Minibinder design against Hahella TusB

The target is TusB from Hahella, a subunit of a sulfurtransferase complex.

Target sequence: MVLHIFNKGIRHRELLKTCAELIGPDDSLLLIEDGVIWAKEHRENALIQGLLDAGVKVYALKEDLMARGIAAADAIAIADYAQFVELTERHPRSVSWF

Starting binder, a helical design of 68 residues: SREARIRELEGLIAKVERLIRRLERKIAAIRAAGGGSPEAKEEIQILRDKIETHEILLRHLRAELAAL

Modelled complex:
Amino acid sequence: MVLHIFNKGIRHRELLKTCAELIGPDDSLLLIEDGVIWAKEHRENALIQGLLDAGVKVYALKEDLMARGIAAADAIAIADYAQFVELTERHPRSVSWF
Amino acid sequence: SREARIRELEGLIAKVERLIRRLERKIAAIRAAGGGSPEAKEEIQILRDKIETHEILLRHLRAELAAL
């Protein structure tokens, strides 16, 4: 179980694609900073939808969503700072995609 | 309230700092046990990656506290 942390926005689709290719079904994706843009419901969001279809848990950081005025799609879990800490504790490994 | 938020952020900062210290102690213990094997080096790298994750979180917490 790996926690993948992704902070890049729409201009870094290829990095998200690489991340999605390496994520296993027991892994989690946490979107932070500009990366929370990927939590929006959007027709072009096939990468995130593919992860969700594969059973990957996708989170977006609440504070970053609020700061950018972004509403997360229903399938995206919203995590605050306390839940971010809990995610780091639950996953034996983490990887940052910066 | 603003004061309740400050207390919450301070509590999370303290928890994350304790988690980092625990991970640093684990790295030190691996090194003291002769941590030159490929397995030991991999374990140290896993712990360093977790520390980096906590440091990212710590930066966010500190920035939010400073903005209050």
């Amino acid at each position: 179980m790996v926690l993948h942390i992704f902070n890049k926005g729409i201009r870094h689709r290829e990095l998200l694609k690489t991340c999605a290719e390496l994520i296993g079904p027991d892994d989690s994706l946490l979107l932070i900073e500009d990366g929370v843009i990927w939590a929006k419901e959007h027709r072009e969001n096939a990468l995130i939808q593919g992860l969700l279809d594969a059973g990957v848990k996708v989170y977006a950081l609440k504070e970053d969503l609020m700061a950018r005025g972004i509403a997360a799609a229903d399938a995206i879990a919203i995590a605050d700072y306390a839940q971010f800490v809990e995610l780091t504790e639950r996953h034996p490994r983490s990887v940052s995609w910066f | 309230s603003r004061e309740a938020r400050i207390r919450e952020l301070e509590g999370l900062i303290a928890k994350v700092e304790r988690l980092i210290r625990r991970l640093e102690r684990k790295i030190a213990a691996i090194r003291a046990a002769g941590g030159g094997s490929p397995e030991a080096k991999e374990e140290i790298q896993i712990l360093r990656d977790k520390i980096e994750t906590h440091e990212i979180l710590l930066r966010h917490l500190r920035a939010e506290l400073a903005a209050l």

The site on TusB spans a helix running through Tyr81 and Glu89, a neighbouring strand from Arg93 to Ser96, and nearby residues including Ile5, Glu33, Glu63 and Phe98. All structures and binding outcomes here come from computation, not experiment.

Each mutant is built on the running best, initially the starting binder, and its mutations are kept only if it scores above that design. Mutated positions always belong to the binder, and their contact partners to the target.

1. The mutations p.Ile46Leu and p.Glu52Gln lie in helix 2, where Ile46 rests against the target's Arg93 and Glu52 only grazes Ser96. Predicted affinity falls. Leu46 still meets Arg93, while Gln52 has no stable partner. Either the shifted branch point or the lost negative charge could be responsible, and the contacts do not say which.

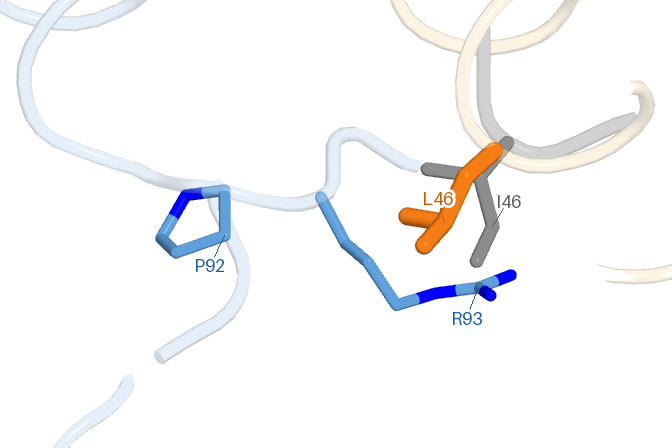
The p.Ile46Leu site near target Pro92 and Arg93, with the old side chain in gray, the new one in orange and target residues in blue. In every panel, a dashed line is a polar contact in that particular model; the text counts only contacts that most of the models share.

2. In helix 1, p.Leu19Phe puts an aromatic ring in place of a leucine that lies against the target's Glu89. This is predicted to weaken binding. Phe19 makes no lasting contact with TusB, so the larger, stiffer side chain probably cannot settle against the glutamate as leucine does.

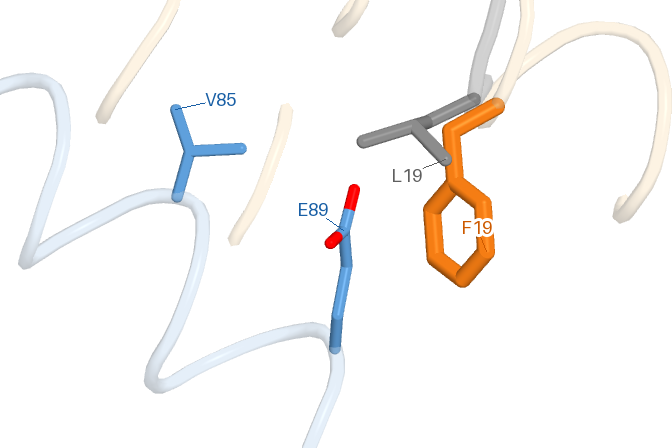
The p.Leu19Phe site with target Val85 and Glu89.

3. This mutant combines p.Asp49Asn and p.Lys50Phe in helix 2. Asp49 brushes the target's Ser94, and Lys50 hydrogen bonds to the backbone of Thr88 and His91. Predicted affinity is lower, and the binder can no longer be placed with confidence. Phenylalanine cannot donate hydrogen bonds to backbone carbonyls, a plausible cause, although Asn49 may contribute too.

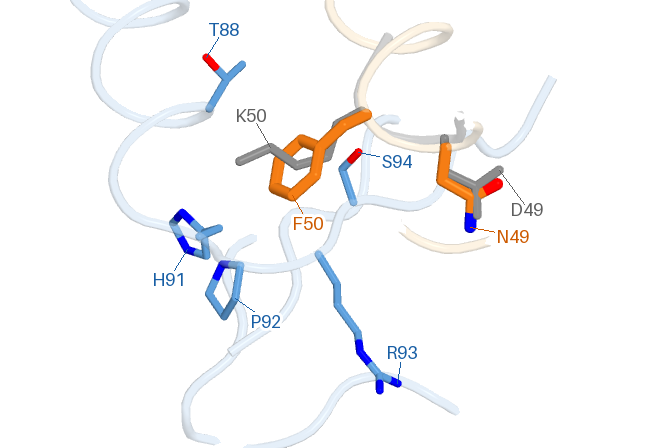
The p.Lys50Phe and p.Asp49Asn sites with target Thr88, His91 and Ser94.

4. Here p.Asp49Phe accompanies p.Ile56Arg. Asp49 has only its faint contact with Ser94, whereas Ile56, further along helix 2, packs against the target's Phe98. The pair is predicted to diminish binding, and the model gives no reliable binding mode. A long, charged arginine may be a poor substitute in a hydrophobic contact, or the new ring at 49 may crowd the target strand.

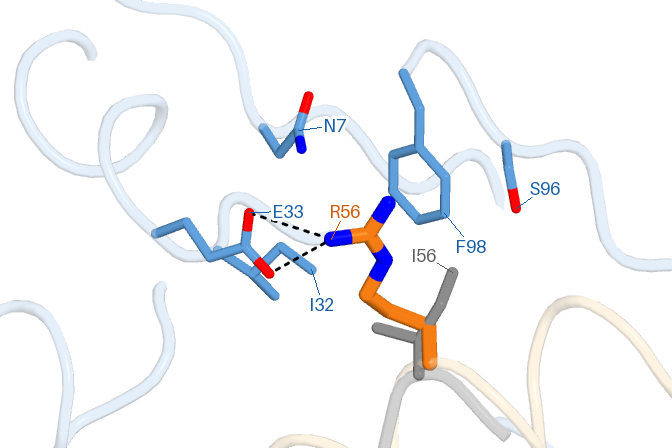
The p.Ile56Arg site with target Ile32, Glu33 and Phe98.

5. With p.Lys50Ser and p.Ile56Asn, small polar residues replace the lysine that bonds to the Thr88 and His91 backbone and the isoleucine that covers Phe98. Predicted affinity falls sharply, and the binder's position becomes uncertain. Serine is probably too short to reach that backbone, and asparagine offers Phe98 little nonpolar surface. Their shares of the loss cannot be separated.

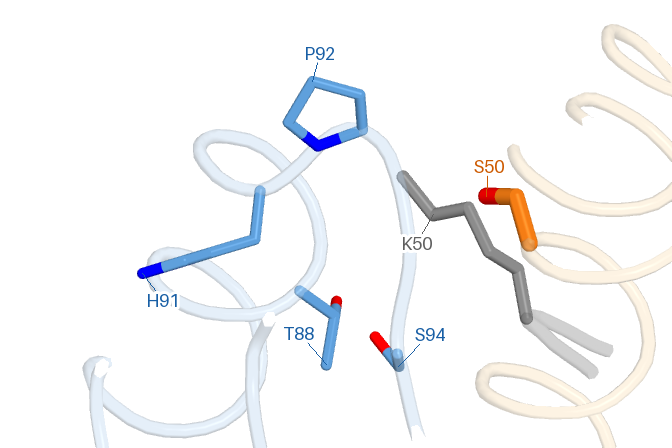
The p.Lys50Ser site with target Thr88, His91 and Ser94.

6. On its own, p.Ile46Tyr changes the residue that rests on the target's Arg93. The mutant scores below the running best. Tyr46 keeps the packing and adds a hydrogen bond to Arg93, so the contacts do not explain the result. An extra hydrogen bond need not be a net gain, since both partners must give up water to form it.

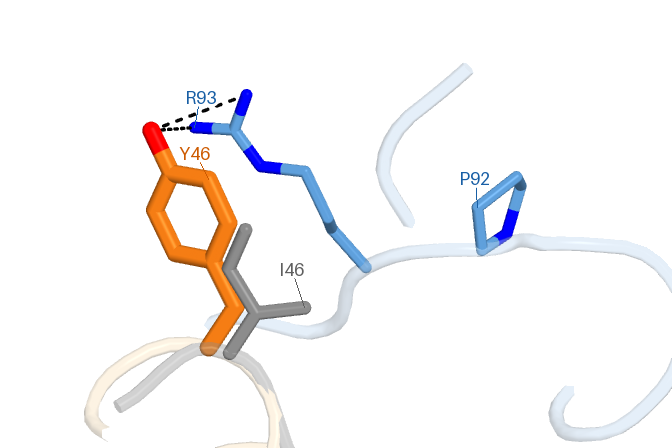
The p.Ile46Tyr site with target Pro92 and Arg93.

7. The mutation p.Asp49Asn returns alongside p.Thr53Ala. Asp49 skims Ser94, while Thr53, in the middle of helix 2, packs against the target's Ile5 and Ser94 and hydrogen bonds to that serine. The combination is predicted to weaken binding, and no dependable pose emerges. Alanine may leave a gap over Ile5, but an effect of Asn49 cannot be excluded.

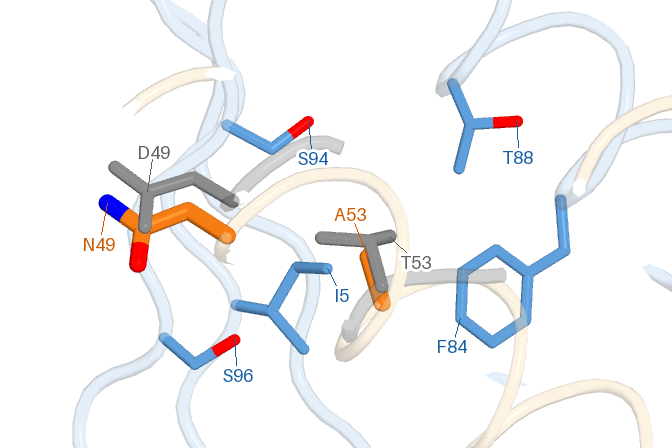
The p.Thr53Ala and p.Asp49Asn sites with target Ile5, Phe84 and Ser94.

8. The single mutation p.Lys50Gln puts a neutral amide in place of the amine that bonds to the backbone of Thr88 and His91. Predicted affinity is lower. Gln50 bonds to the backbone of Pro92 instead, and the binder's Asp49 gains a hydrogen bond to Ser94 involving backbone. These apparently do not make up for lysine's reach and charge, which suit the carbonyls at the end of a helix.

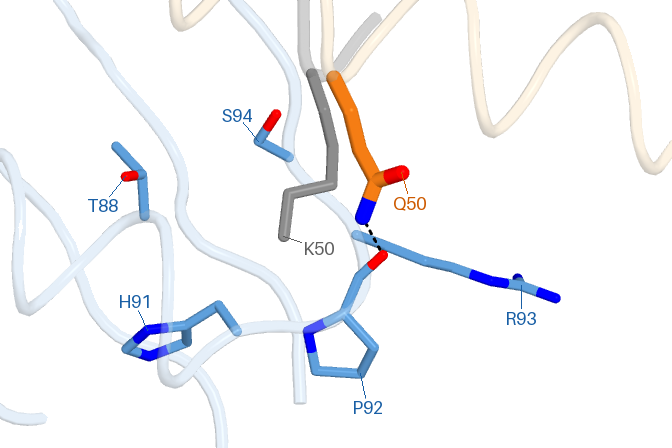
The p.Lys50Gln site with target Thr88, His91 and Pro92.

9. At the same position, p.Lys50Thr exchanges the lysine and its bonds to Thr88 and His91 for a short, branched side chain. The mutant scores far below the running best, with no trustworthy placement on TusB. As this is the only change, it points to Lys50 as an anchor. Length probably matters, since glutamine still reaches the target backbone and fares less badly.

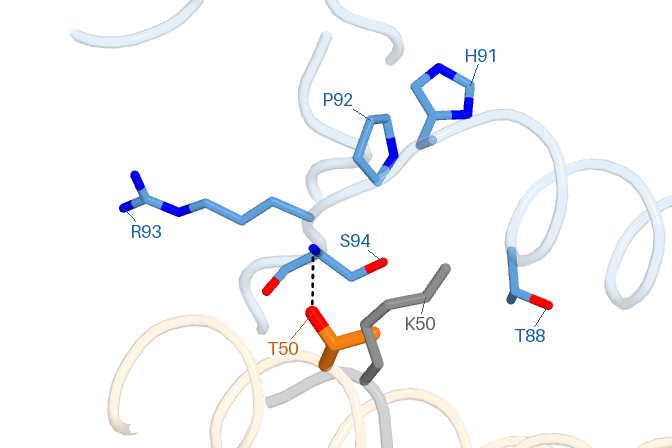
The p.Lys50Thr site with target Thr88, His91 and Pro92.

10. The mutation p.Thr53Phe brings a large ring to the spot where threonine touches the target's Ile5 and bonds to Ser94. It is predicted to diminish binding greatly, and the modelled complex loses its defined arrangement. The space between binder helix 2 and the target's strands is probably too shallow for phenylalanine.

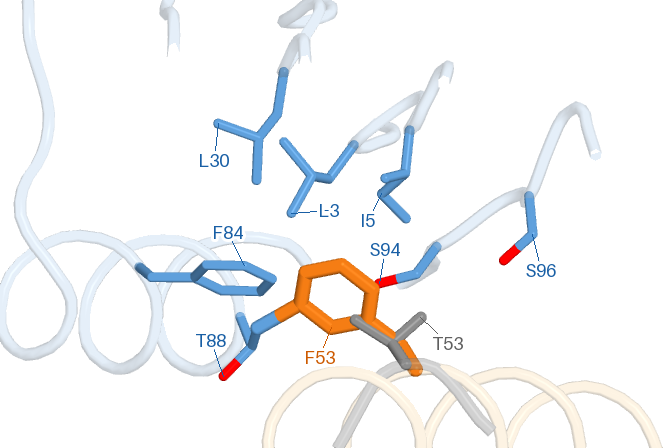
The p.Thr53Phe site with target Ile5, Phe84, Thr88 and Ser94.

11. Two leucines change together in p.Leu12Phe and p.Leu61Phe. Leu12 in helix 1 sits against the target's Tyr81 and Ala82, and Leu61 in helix 2 also meets Tyr81. Predicted affinity is much lower, and the binder's placement is unreliable. Two added rings may overfill the space around Tyr81 or push the binder's helices apart, though either alone could be to blame.

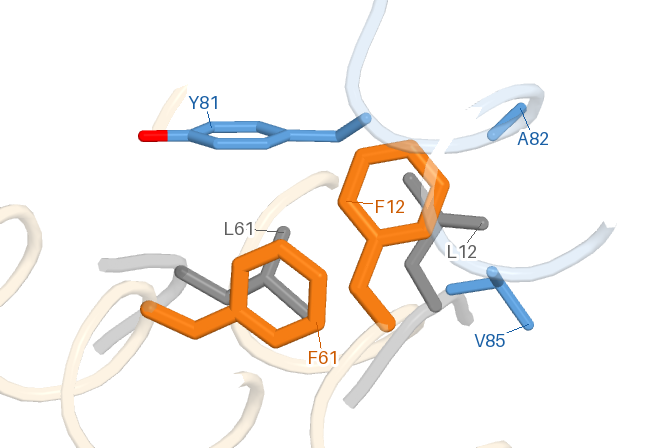
The p.Leu12Phe and p.Leu61Phe sites with target Tyr81, Ala82 and Val85.

12. Both p.Arg5Ile and p.Lys26Glu lie in helix 1. Arg5 forms a salt bridge with the target's Glu63, while Lys26 has no steady partner. Predicted affinity falls. Neither new residue holds a contact, although the binder's Thr53 now also touches Thr88. The missing salt bridge is a likely contributor, and the binder's shift toward negative charge may also matter beside the site's glutamates.

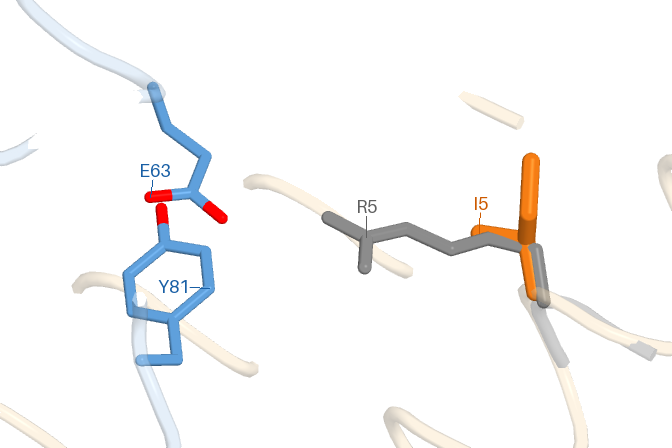
The p.Arg5Ile site with target Glu63 and Tyr81.

13. The mutation p.Thr53Val swaps a hydroxyl for a methyl in the residue that packs against Ile5 and hydrogen bonds to Ser94. It is predicted to boost binding, and the mutant becomes the running best. Val53 keeps the packing against Ile5 and Ser94 and extends it to Phe84 and Val95. The binder's Lys50 now bonds to Ser94, and its Glu52 to Ser96. Valine seems to suit a small, largely nonpolar hollow that alanine may underfill and phenylalanine overfill.

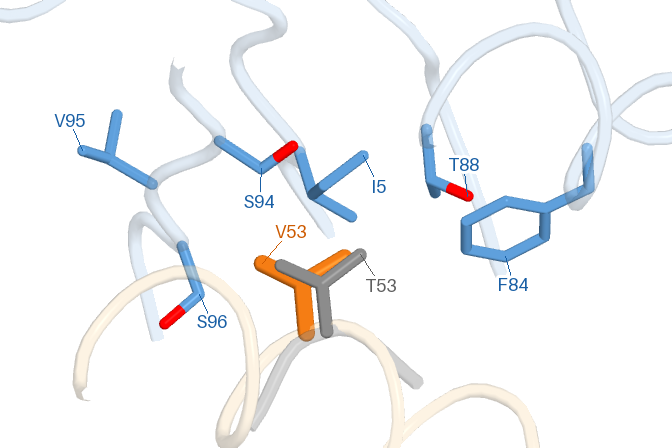
The p.Thr53Val site with target Ile5, Phe84, Ser94 and Val95.

14. This mutant pairs p.Arg5Ile with the reversion p.Val53Thr. Arg5 is the salt-bridge partner of the target's Glu63, and Val53 nestles among Ile5, Phe84, Ser94 and Val95. Predicted affinity falls steeply, leaving no convincing pose, so Val53 stays. Giving up valine's advantage presumably accounts for part of the drop, and losing the arginine may add to it.

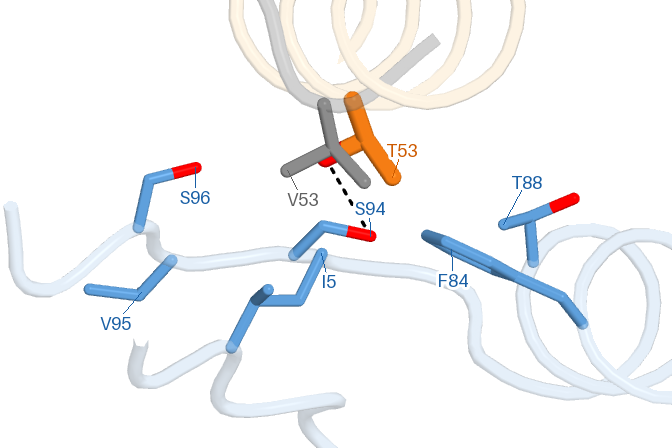
The p.Val53Thr site with target Ile5, Phe84, Ser94 and Val95.

15. The mutations p.Leu9Tyr and p.Ile46Trp place aromatic rings at opposite ends of the interface. Leu9 in helix 1 touches the target's Tyr81, and Ile46 in helix 2 touches Arg93. Together they are predicted to strengthen binding greatly, and both join the running best. Each ring keeps its predecessor's partner. The binder's Leu57 now reaches Tyr81 too, while its Arg5 loses the salt bridge to Glu63, which is evidently dispensable in this design. Broader ring surfaces against Tyr81 and the flat guanidinium of Arg93 could explain the gain, but neither mutation is tested alone. Given the result for Tyr46, not just any ring will do at that position.

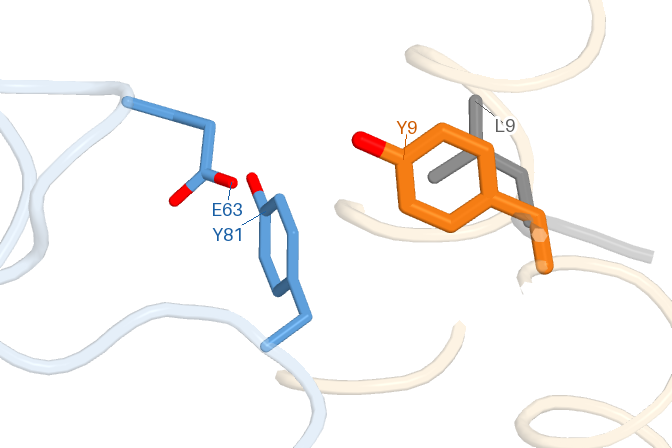
The p.Leu9Tyr site with target Glu63 and Tyr81.

16. In helix 2, p.Glu42Arg is combined with p.His54Leu. Glu42 has no regular contact with TusB. His54, which hydrogen bonds to the target's Thr88 in the starting binder, simply packs against it in the running best. Predicted affinity rises, and both mutations are carried forward. Leu54 also packs against Thr88, the binder's Lys50 lies against Thr88 and Ser94, and its Val53 reaches Ser96. Leucine may allow a snugger nonpolar fit. Arg42 finds no stable partner, but its charge could still help from a distance.

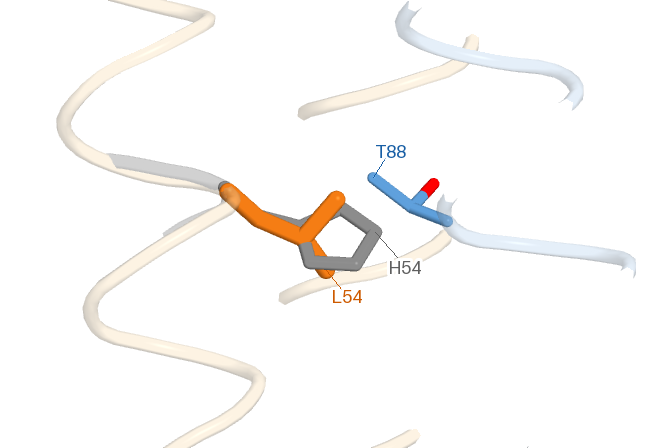
The p.His54Leu site with target Thr88.

17. Helix 1 receives p.Tyr9Ile and p.Val16His. Tyr9 lies against the target's Tyr81, and Val16 makes only glancing contact with Val85. The mutant scores well below the running best, by a large margin, and its binding mode is unresolved. The loss fits a role for the ring at 9, but a bulkier, polar histidine next to Val85 could be disruptive in itself.

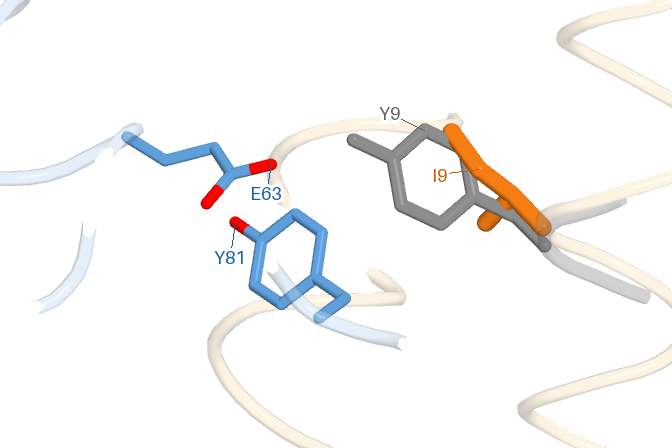
The p.Tyr9Ile site with target Glu63 and Tyr81.

18. The mutations p.Leu19Val and p.Leu61Ile introduce beta-branched residues, one in each helix. Leu19 by now only brushes the target's Val85 and Glu89, while Leu61 packs against Tyr81. Predicted affinity is lower. Val19 has no persistent contact, and although Ile61 still meets Tyr81, the binder's Leu57 no longer does. Branching near the backbone may disturb the fit around Tyr81, and it generally suits helices less well than leucine's shape.

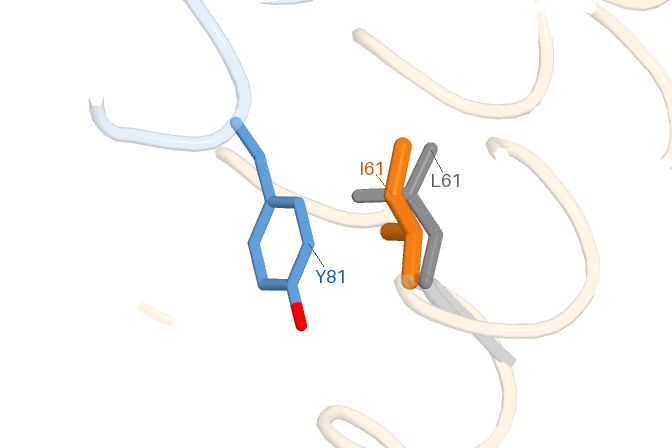
The p.Leu61Ile site with target Tyr81.

The best design overall is mutant 16, which carries p.Leu9Tyr, p.Glu42Arg, p.Ile46Trp, p.Thr53Val and p.His54Leu. Its predicted affinity is far higher than that of the starting binder, and its interface is modelled with confidence.

Final sequence: SREARIREYEGLIAKVERLIRRLERKIAAIRAAGGGSPEAKREIQWLRDKIEVLEILLRHLRAELAAL

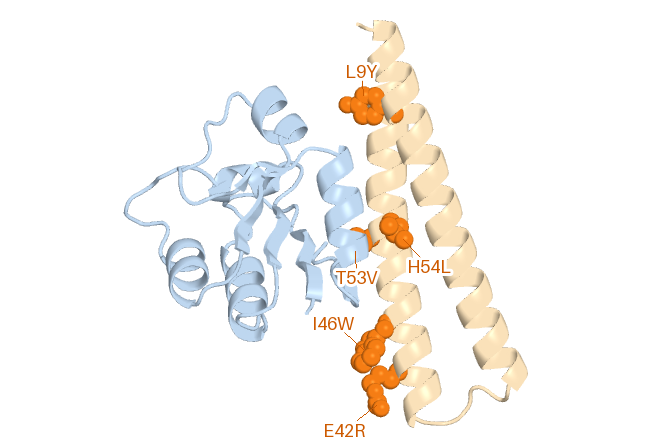
The whole final complex, with the target in pale blue, the binder in pale orange and side chains that differ from the start as orange spheres.

The predictions favor a binder that surrounds the target's Tyr81 with close packing, chiefly from Tyr9, Leu12, Leu57 and Leu61. At the edges, the binder's His60 hydrogen bonds to Glu33 and Tyr81, and its Lys15 forms a salt bridge with Glu89, though neither is varied here.

Along helix 2, the clearest preferences are for a long, positively charged donor at 50, where lysine reaches the Thr88 and His91 backbone, and a compact hydrophobic residue at 53, where valine covers Ile5 and the strand around Ser94. Trp46 against Arg93, Leu54 against Thr88, Ile56 against Phe98 and Tyr9 are also favored, but their support comes from paired mutations.

The predictions argue against shorter, neutral residues at 50, phenylalanine at 19 or 53, and tyrosine at 46. Less certainly, they discourage polar residues at 56, paired phenylalanines at 12 and 61, and beta-branched replacements for the leucines at 19 and 61.